# Designing a minibinder against a T7 gp14 family virion core protein

The surface this binder covers is mostly helical. It joins an alanine-rich stretch near the target's N-terminus to a tyrosine-bearing stretch near its C-terminus. The target is a virion core protein of the T7 gp14 family from Noviherbaspirillum sp. L7-7A, possibly just one domain of it, and the binder is a 63-residue chain with two helices. Every structure and binding effect here is a model's prediction, and none is an experimental measurement.

Target sequence: MCEPASITLAITAASAAAGVAQQSAQASAQNKYNAKQRENSIIARNQNLSQIEVQKQQVSQQAGEKTFQNDLAAQKALSTAKVSAGENGVSGLSVDSLLGEIEASQMRYNTSVGANLTDNVNALNMQRENVQTSAVNQVSQLKTPQAPDYLGAALKIGGAYSTYQKAKQ

Starting binder: EKVDIVVETIILTTLNTILEIKKINEEEEDDDDDEDVEEKQKKIQKIVTNPINTITYLILYLI

Predicted structure:
């Protein structure tokens, strides 16, 4: 029958090598998972950033349309007021005051549209920052893979070999 | 004697397997390349499978 120390050495060496392979597989699986999560975070970030840019374009177009319609309405009101004053024979300061009120109303509305656009763009820019921060945080929480214990495996094999040498005479 | 030769073969095979795994892991350190990671895993499994089978037969021979 074979010497017990030689059997123990063979089992220990095989177990140490298998253990290193298993630890390497676990580290590789963690690396693969981390790489996929980094990729998914980038894809999600880019999709959200693209949606935010579309929304910025939409709010800008809506503000432009509101301003255009208001300018058109103001011109119609100005023309109507001028024609009405001429037909009734009204002139002077009261007409100037009416036209001034129409123009002031036009300016107040357009200023309000511009302020609203600025507020919406600022909110979307803050949302963009949150999207970028969220992607960074997701990646930062990924676990670091542990390297296989090569030294521990070599020490187990060396220890078993020393035991075998002592049992050998 | 023949037992000593088998024991030395087992030690050399297992240490060489561990060193090859270490070399593969250290030479391919690019975490961003998923295809390299899968190829690395296949290489390690291939490297480990043959020596483990050989060591298993040698252990049975020792018994």
């Amino acid at each position: 029958m074979c010497e017990p120390a030689s059997i123990t050495l063979a089992i220990t060496a095989a177990s140490a090598a298998a253990g290193v392979a298993q630890q390497s597989a676990q580290a590789s699986a963690q690396n693969k998972y981390n790489a996929k999560q980094r990729e998914n975070s980038i894809i999600a970030r880019n999709q959200n950033l693209s949606q935010i840019e579309v929304q910025k374009q939409q709010v800008s177009q809506q503000a432009g349309e509101k301003t255009f319609q208001n300018d058109l309405a103001a011109q119609k009101a100005l023309s109507t007021a001028k024609v009405s004053a001429g037909e009734n024979g009204v002139s002077g300061l009261s007409v100037d005051s009416l036209l001034g009120e129409i123009e002031a109303s036009q300016m107040r509305y357009n200023t309000s549209v511009g302020a609203n656009l600025t507020d919406n763009v600022n909110a979307l820019n803050m949302q963009r920052e949150n999207v970028q921060t969220s992607a960074v945080n997701q990646v930062s929480q990924l676990k670091t893979p542990q390297a296989p214990d090569y030294l521990g495996a070599a020490l187990k094999i060396g220890g078993a070999y020393s035991t075998y040498q002592k049992a050998k005479q | 004697e023949k037992v000593d030769i088998v024991v030395e073969t087992i030690i050399l095979t297992t240490l060489n397997t561990i060193l090859e795994i270490k070399k593969i892991n250290e030479e391919e350190e690019d975490d961003d390349d998923d295809e390299d990671v899968e190829e690395k895993q296949k290489k390690i499994q291939k490297i480990v499978t043959n020596p483990i089978n050989t060591i298993t037969y040698l252990i049975l021979y020792l018994i």

Each trial mutates the current lead, initially the starting binder, and is compared with it. All mutations are in the binder.

## Helix 1 and the target's tyrosines

Trial 1. What happens with N25S in helix 1 and D32E in the loop?

Result: The design is less likely to bind, by the model, and both mutations are dropped. Binder N25 hydrogen-bonds to target S24 and Y150, while binder D32 has no lasting partner. The mutant cannot be placed reliably, so its contacts are unknown. Serine may be too short to bridge those hydroxyls, though the mutations are not tested separately.

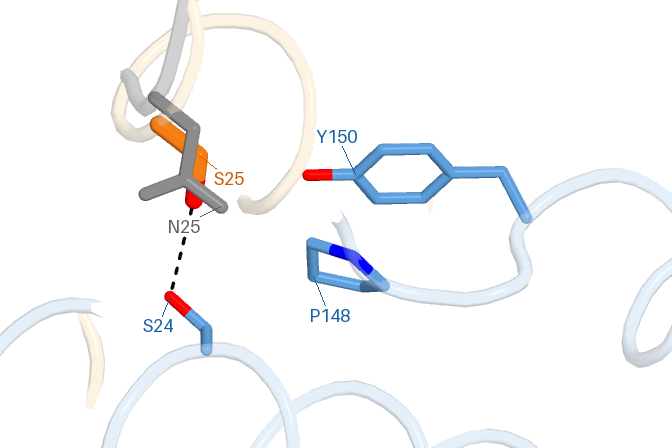
N25S is shown near target S24, P148 and Y150, with the old side chain gray, the new one orange and target residues blue. The close-ups each come from a single predicted structure, whose polar contacts are dashed; the discussion ignores those that don't recur across predictions.

Trial 2. How does helix 1 respond to I11Y and K22I?

Result: The model rates binding as less likely, so the starting binder stays. Binder I11 nestles among target L9, I157 and Y161, and binder K22 lies against target Y150. Again, the mutant's position on the target is uncertain. A bulky tyrosine might crowd the hydrophobic cluster, but the loss of lysine's long, flexible chain could also matter.

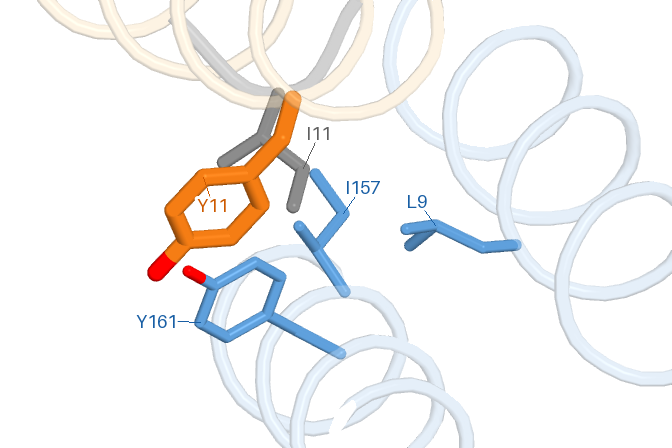
I11Y is shown with target L9, I157 and Y161.

## The alanine-rich face

Trial 3. What comes of combining E29M in helix 1 with P51H in helix 2?

Result: By the model, this design is far more likely to bind, and it becomes the current lead. Binder P51 has no consistent partner, whereas H51 rests against target A17. Position 29 makes no stable contact before or after. Elsewhere, binder I10 gains target L9, T14 gains I157, and Q41 forms a hydrogen bond to S24, while binder L15 loses target I157 and I18 loses A17 and V20.

Proline lacks a backbone NH and tends to disrupt helices, so replacing it may steady helix 2. Methionine also removes a charge from a very acidic segment. Neither mutation can be given the credit alone.

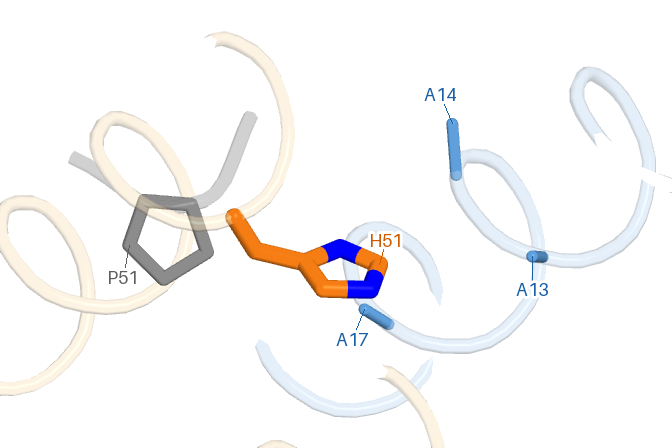
P51H is shown beside target A13, A14 and A17.

Trial 4. What is the effect of I10L in helix 1 with V37I in helix 2?

Result: Binding becomes less likely in the model, and the current lead stands. Binder I10 meets target L9 and A10, but leucine keeps only A10. At binder position 37, isoleucine turns a faint contact with target S28 into a fuller one. Leucine branches farther from the backbone than isoleucine and may fit this spot less well, although V37I could share the blame.

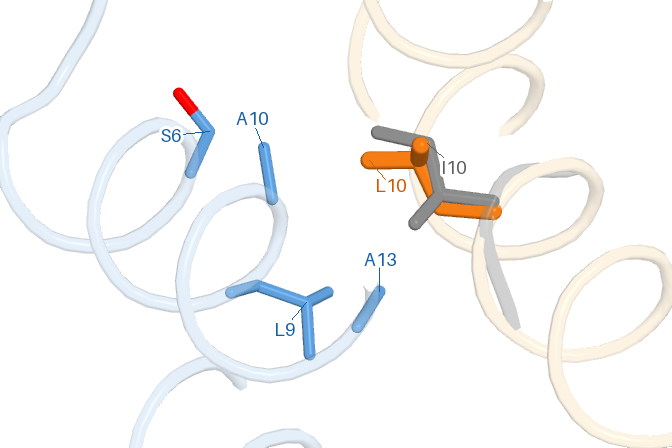
I10L is shown with target S6, L9, A10 and A13.

## Along helix 1

Trial 5. What does N25H do on its own?

Result: The mutant is more likely to bind, by the model, and takes over as the current lead. Binder H25 keeps asparagine's hydrogen bond to target S24, gives up the one to Y150, and lies against S24 and P148. Histidine offers both polar atoms and a flat ring, which plausibly suits a site with a serine and a proline.

The neighbours adjust too. Binder I18 trades target Y150 and A153 for V20, binder I21 gains target A21, and binder E28 replaces Q41 as the hydrogen-bond partner of target S28.

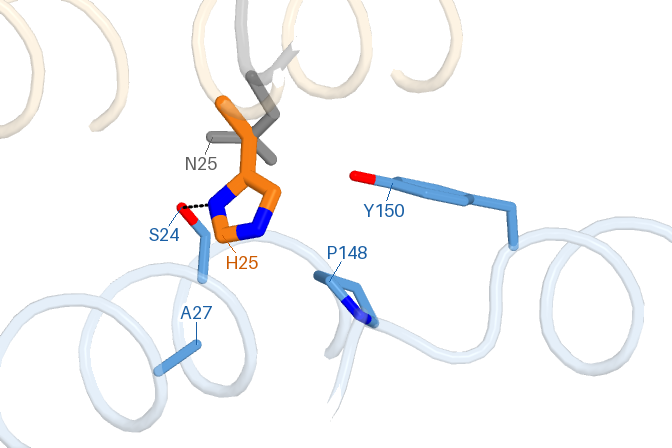
N25H is shown among target S24, A27, P148 and Y150.

Trial 6. Do E8L in helix 1 and D31E in the loop make a difference?

Result: The design is about as likely to bind, by the model, and neither mutation is kept. Binder E8 only grazes target Y161, while leucine settles against it. Position 31 has no regular partner in either form. Leucine is a natural match for an aromatic ring, yet the added contact brings no evident benefit.

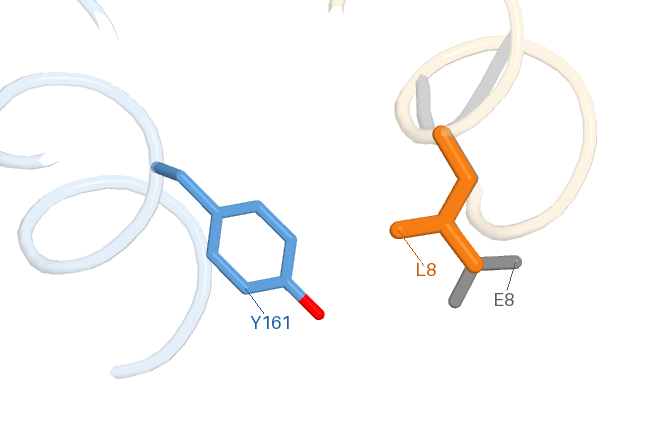
E8L is shown next to target Y161.

Trial 7. What if E8L comes with L15F, also in helix 1?

Result: The predicted chance of binding hardly moves, so the current lead remains. Binder L8 again meets target Y161. Binder L15 touches target A154, and the larger phenylalanine reaches I157 too. Binder I18 also gains target A17, and binder I59 gains target I7. The contacts do not explain why a broader hydrophobic surface fails to help.

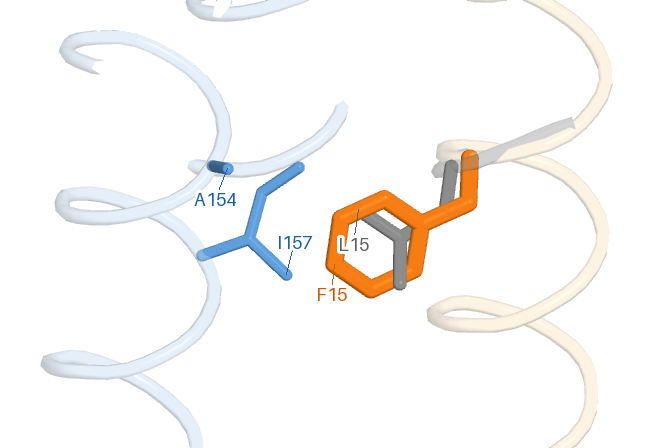
L15F is shown with target A154 and I157.

Trial 8. How does E8L fare alongside E28A, farther along helix 1?

Result: The model finds binding neither more nor less likely, and the pair is set aside. Binder L8 lies against target Y161, while alanine cannot keep binder E28's hydrogen bond to target S28. Binder M29 moves from target S28 to P145, binder D34 meets target K32, and binder Q41 bonds to the backbone of target A25. Binder L15 and I18 lose target A154 and V20, respectively. The glutamate's bond looks dispensable, though the new contacts may mask a cost.

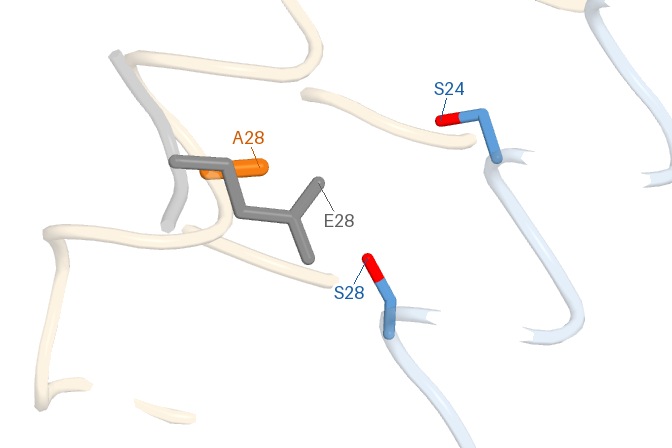
E28A is shown near target S24 and S28.

Trial 9. What follows from K22E in helix 1 and V37A in helix 2?

Result: Binding is about equally likely in the model, and neither is carried forward. Binder position 22 stays against target Y150 despite the reversed charge, suggesting that the side chain's carbon stem makes the contact. Alanine at 37, like valine, just skims target S28. Binder I18 swaps target V20 for Y150, binder I21 loses target A21, and binder Q41 bonds to the backbone of target A25.

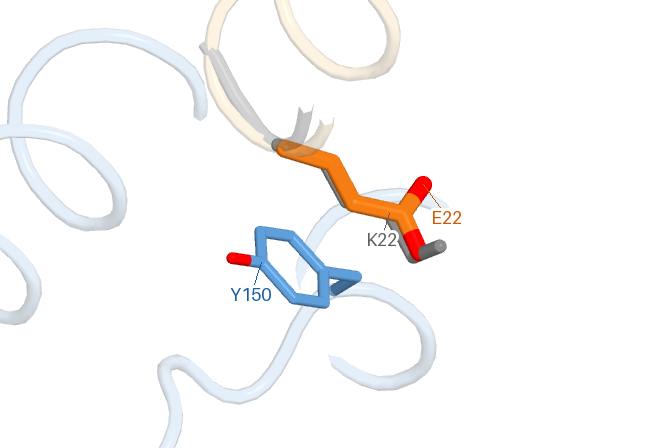
K22E is shown beside target Y150.

## The binder's C-terminal end and the helix 1 edge

Trial 10. Does I59L, late in helix 2, change the picture?

Result: By the model, the likelihood of binding is essentially unchanged, and I59 stays. Both side chains rest on target A10, whose small methyl group can apparently be covered by either shape.

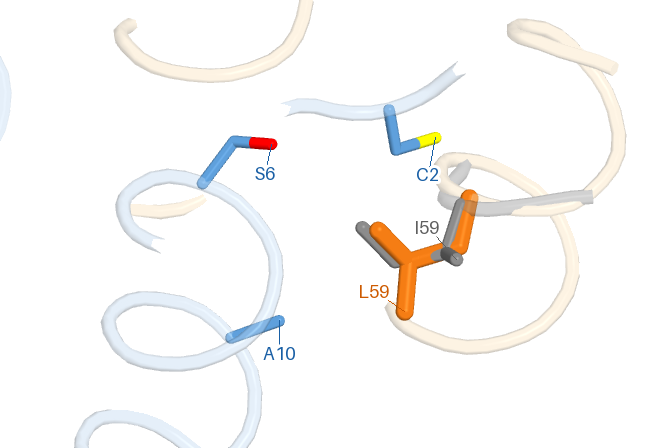
I59L is shown with target C2, S6 and A10.

Trial 11. What about L15Y in helix 1 together with I59V in helix 2?

Result: The design comes out about as likely to bind in the model, leaving the current lead in place. Binder Y15 keeps leucine's contact with target A154, adds I157, and hydrogen-bonds to the A154 backbone. The shorter V59 loosens its hold on target A10 and brushes C2, while binder I18 loses target V20. Gains and losses may cancel, or each may be minor.

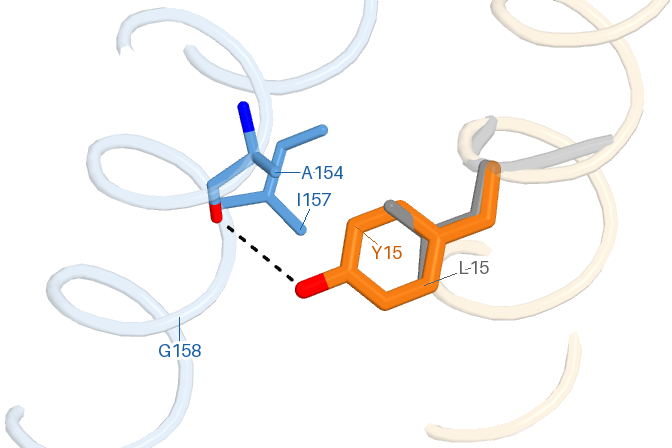
L15Y is shown with target A154, I157 and G158.

Trial 12. What happens when I63N makes the binder's last residue polar?

Result: The model sees no real shift in the chance of binding, and the mutation is not kept. Either residue only glances off target C2, so little hydrophobic contact seems to be at stake. Binder L15 loses target A154 without apparent cost.

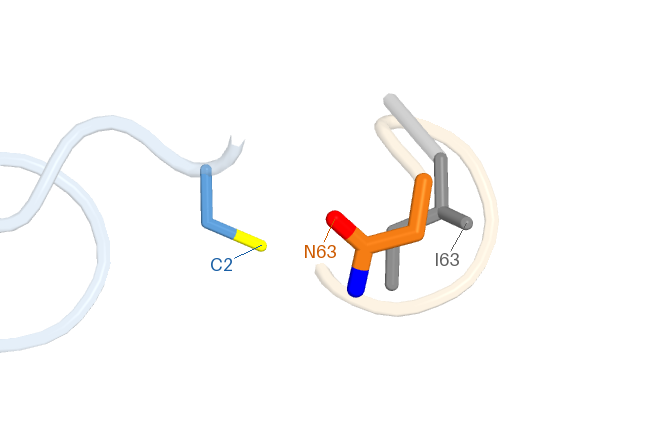
I63N is shown near target C2.

Trial 13. How does helix 2 take I55L?

Result: Predicted binding is about as likely as before, so I55 is retained. Binder I55 spans target A10, A13 and A14, while leucine covers only the last two. Binder I18 and I21 also lose target V20 and A21, respectively. This shallow alanine patch seems to tolerate a change in branching.

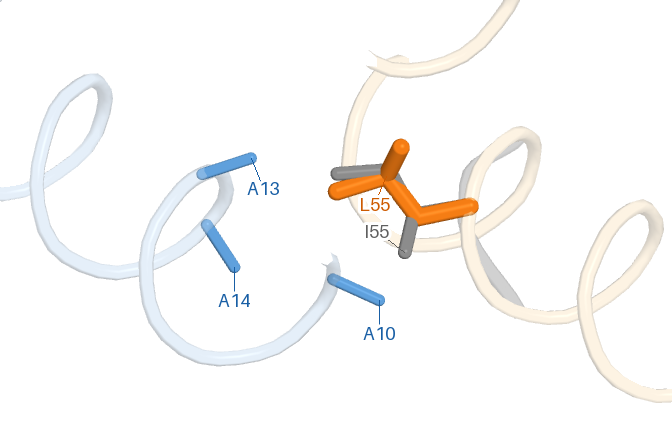
I55L is shown against target A10, A13 and A14.

## The periphery of helix 2

Trial 14. What does D34P do near the start of helix 2?

Result: The odds of binding stay level, by the model, and the current lead is unchanged. Neither residue holds a contact with the target. A helix's first turn usually accommodates proline better than its middle, which may explain the tolerance.

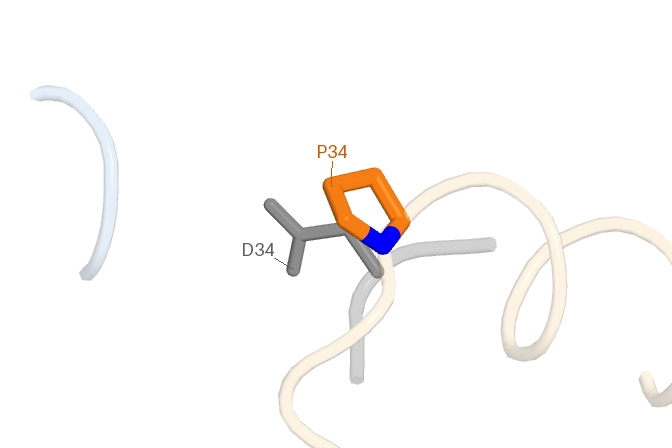
D34P is shown with no target residue close enough to be drawn.

Trial 15. What is the outcome of Q45K and L62G, both in helix 2?

Result: The model judges this design similarly likely to bind, and both mutations are left behind. Lysine gives up binder Q45's slight contact with target A21, and glycine removes binder L62's contact with target C2. Binder I18 gains target A17, while binder L15 loses target A154 and binder I55 loses target A13 and A14. The contacts do not explain why these losses cost so little.

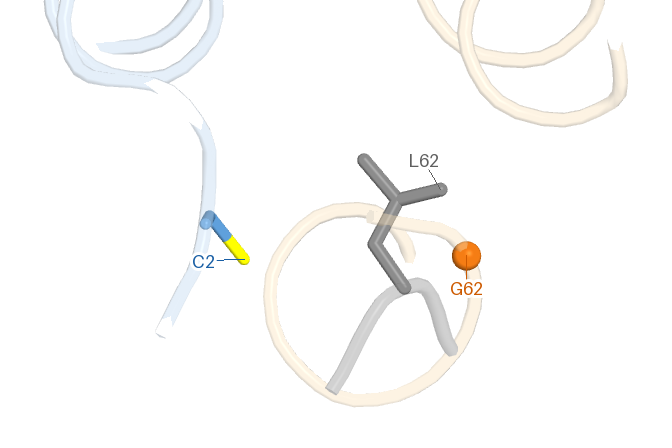
L62G is shown near target C2.

Trial 16. Does removing a charge from helix 2 with K46Q matter?

Result: Binding is no more or less likely, by the model, and K46 stays. Neither side chain engages the target consistently, so the charge appears unimportant here. Binder L15 again slips off target A154.

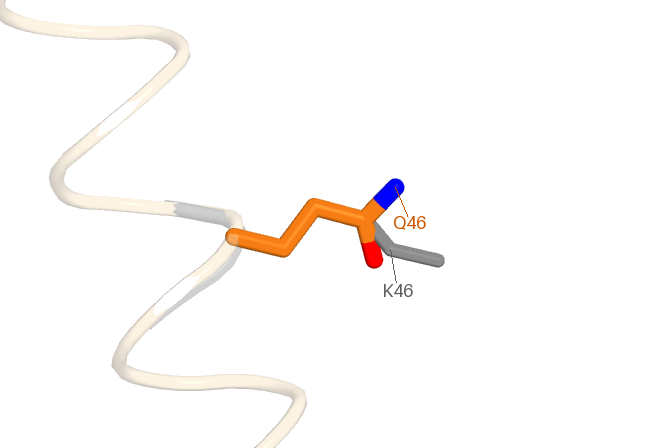
K46Q is shown with no target residue near enough to be drawn.

## What this target wants

The best design is the one from trial 5, carrying E29M, P51H and N25H. It is far more likely to bind than the starting binder, by the model, and its interface is predicted with confidence.

Final binder: EKVDIVVETIILTTLNTILEIKKIHEEEMDDDDDEDVEEKQKKIQKIVTNHINTITYLILYLI

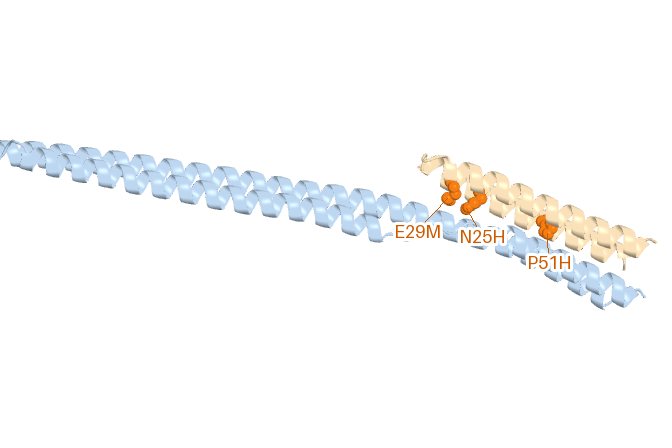
The final complex is shown with the target pale blue, the binder pale orange and the side chains that differ from the start as orange spheres.

The predictions favor a long, largely aliphatic binding face. Binder V7, I10, I11 and T14 cover the patch formed by target L9, A10, A13, I157 and Y161, with I18 and I21 continuing to V20. From helix 2, binder I44, V48, I55 and I59 lie over the target's alanines.

Polar contacts sit toward the ends. Binder D4 hydrogen-bonds to target Y164 and forms a salt bridge with K168, though it is never varied. At binder position 25, the model prefers histidine, whose ring can bond to target S24 while touching P148. It also favors M29 and H51 as a pair. In the final complex M29 meets target S28 and N31, while H51 is not among the steady contacts, so any benefit from it may come through helix shape.

The predictions argue against N25S with D32E, I11Y with K22I, and I10L with V37I, making isoleucine the cautious choice at 10 and 11. They show no clear reward for larger or more hydrophobic residues at 8 and 15, or for the changes tried near the binder's C-terminus.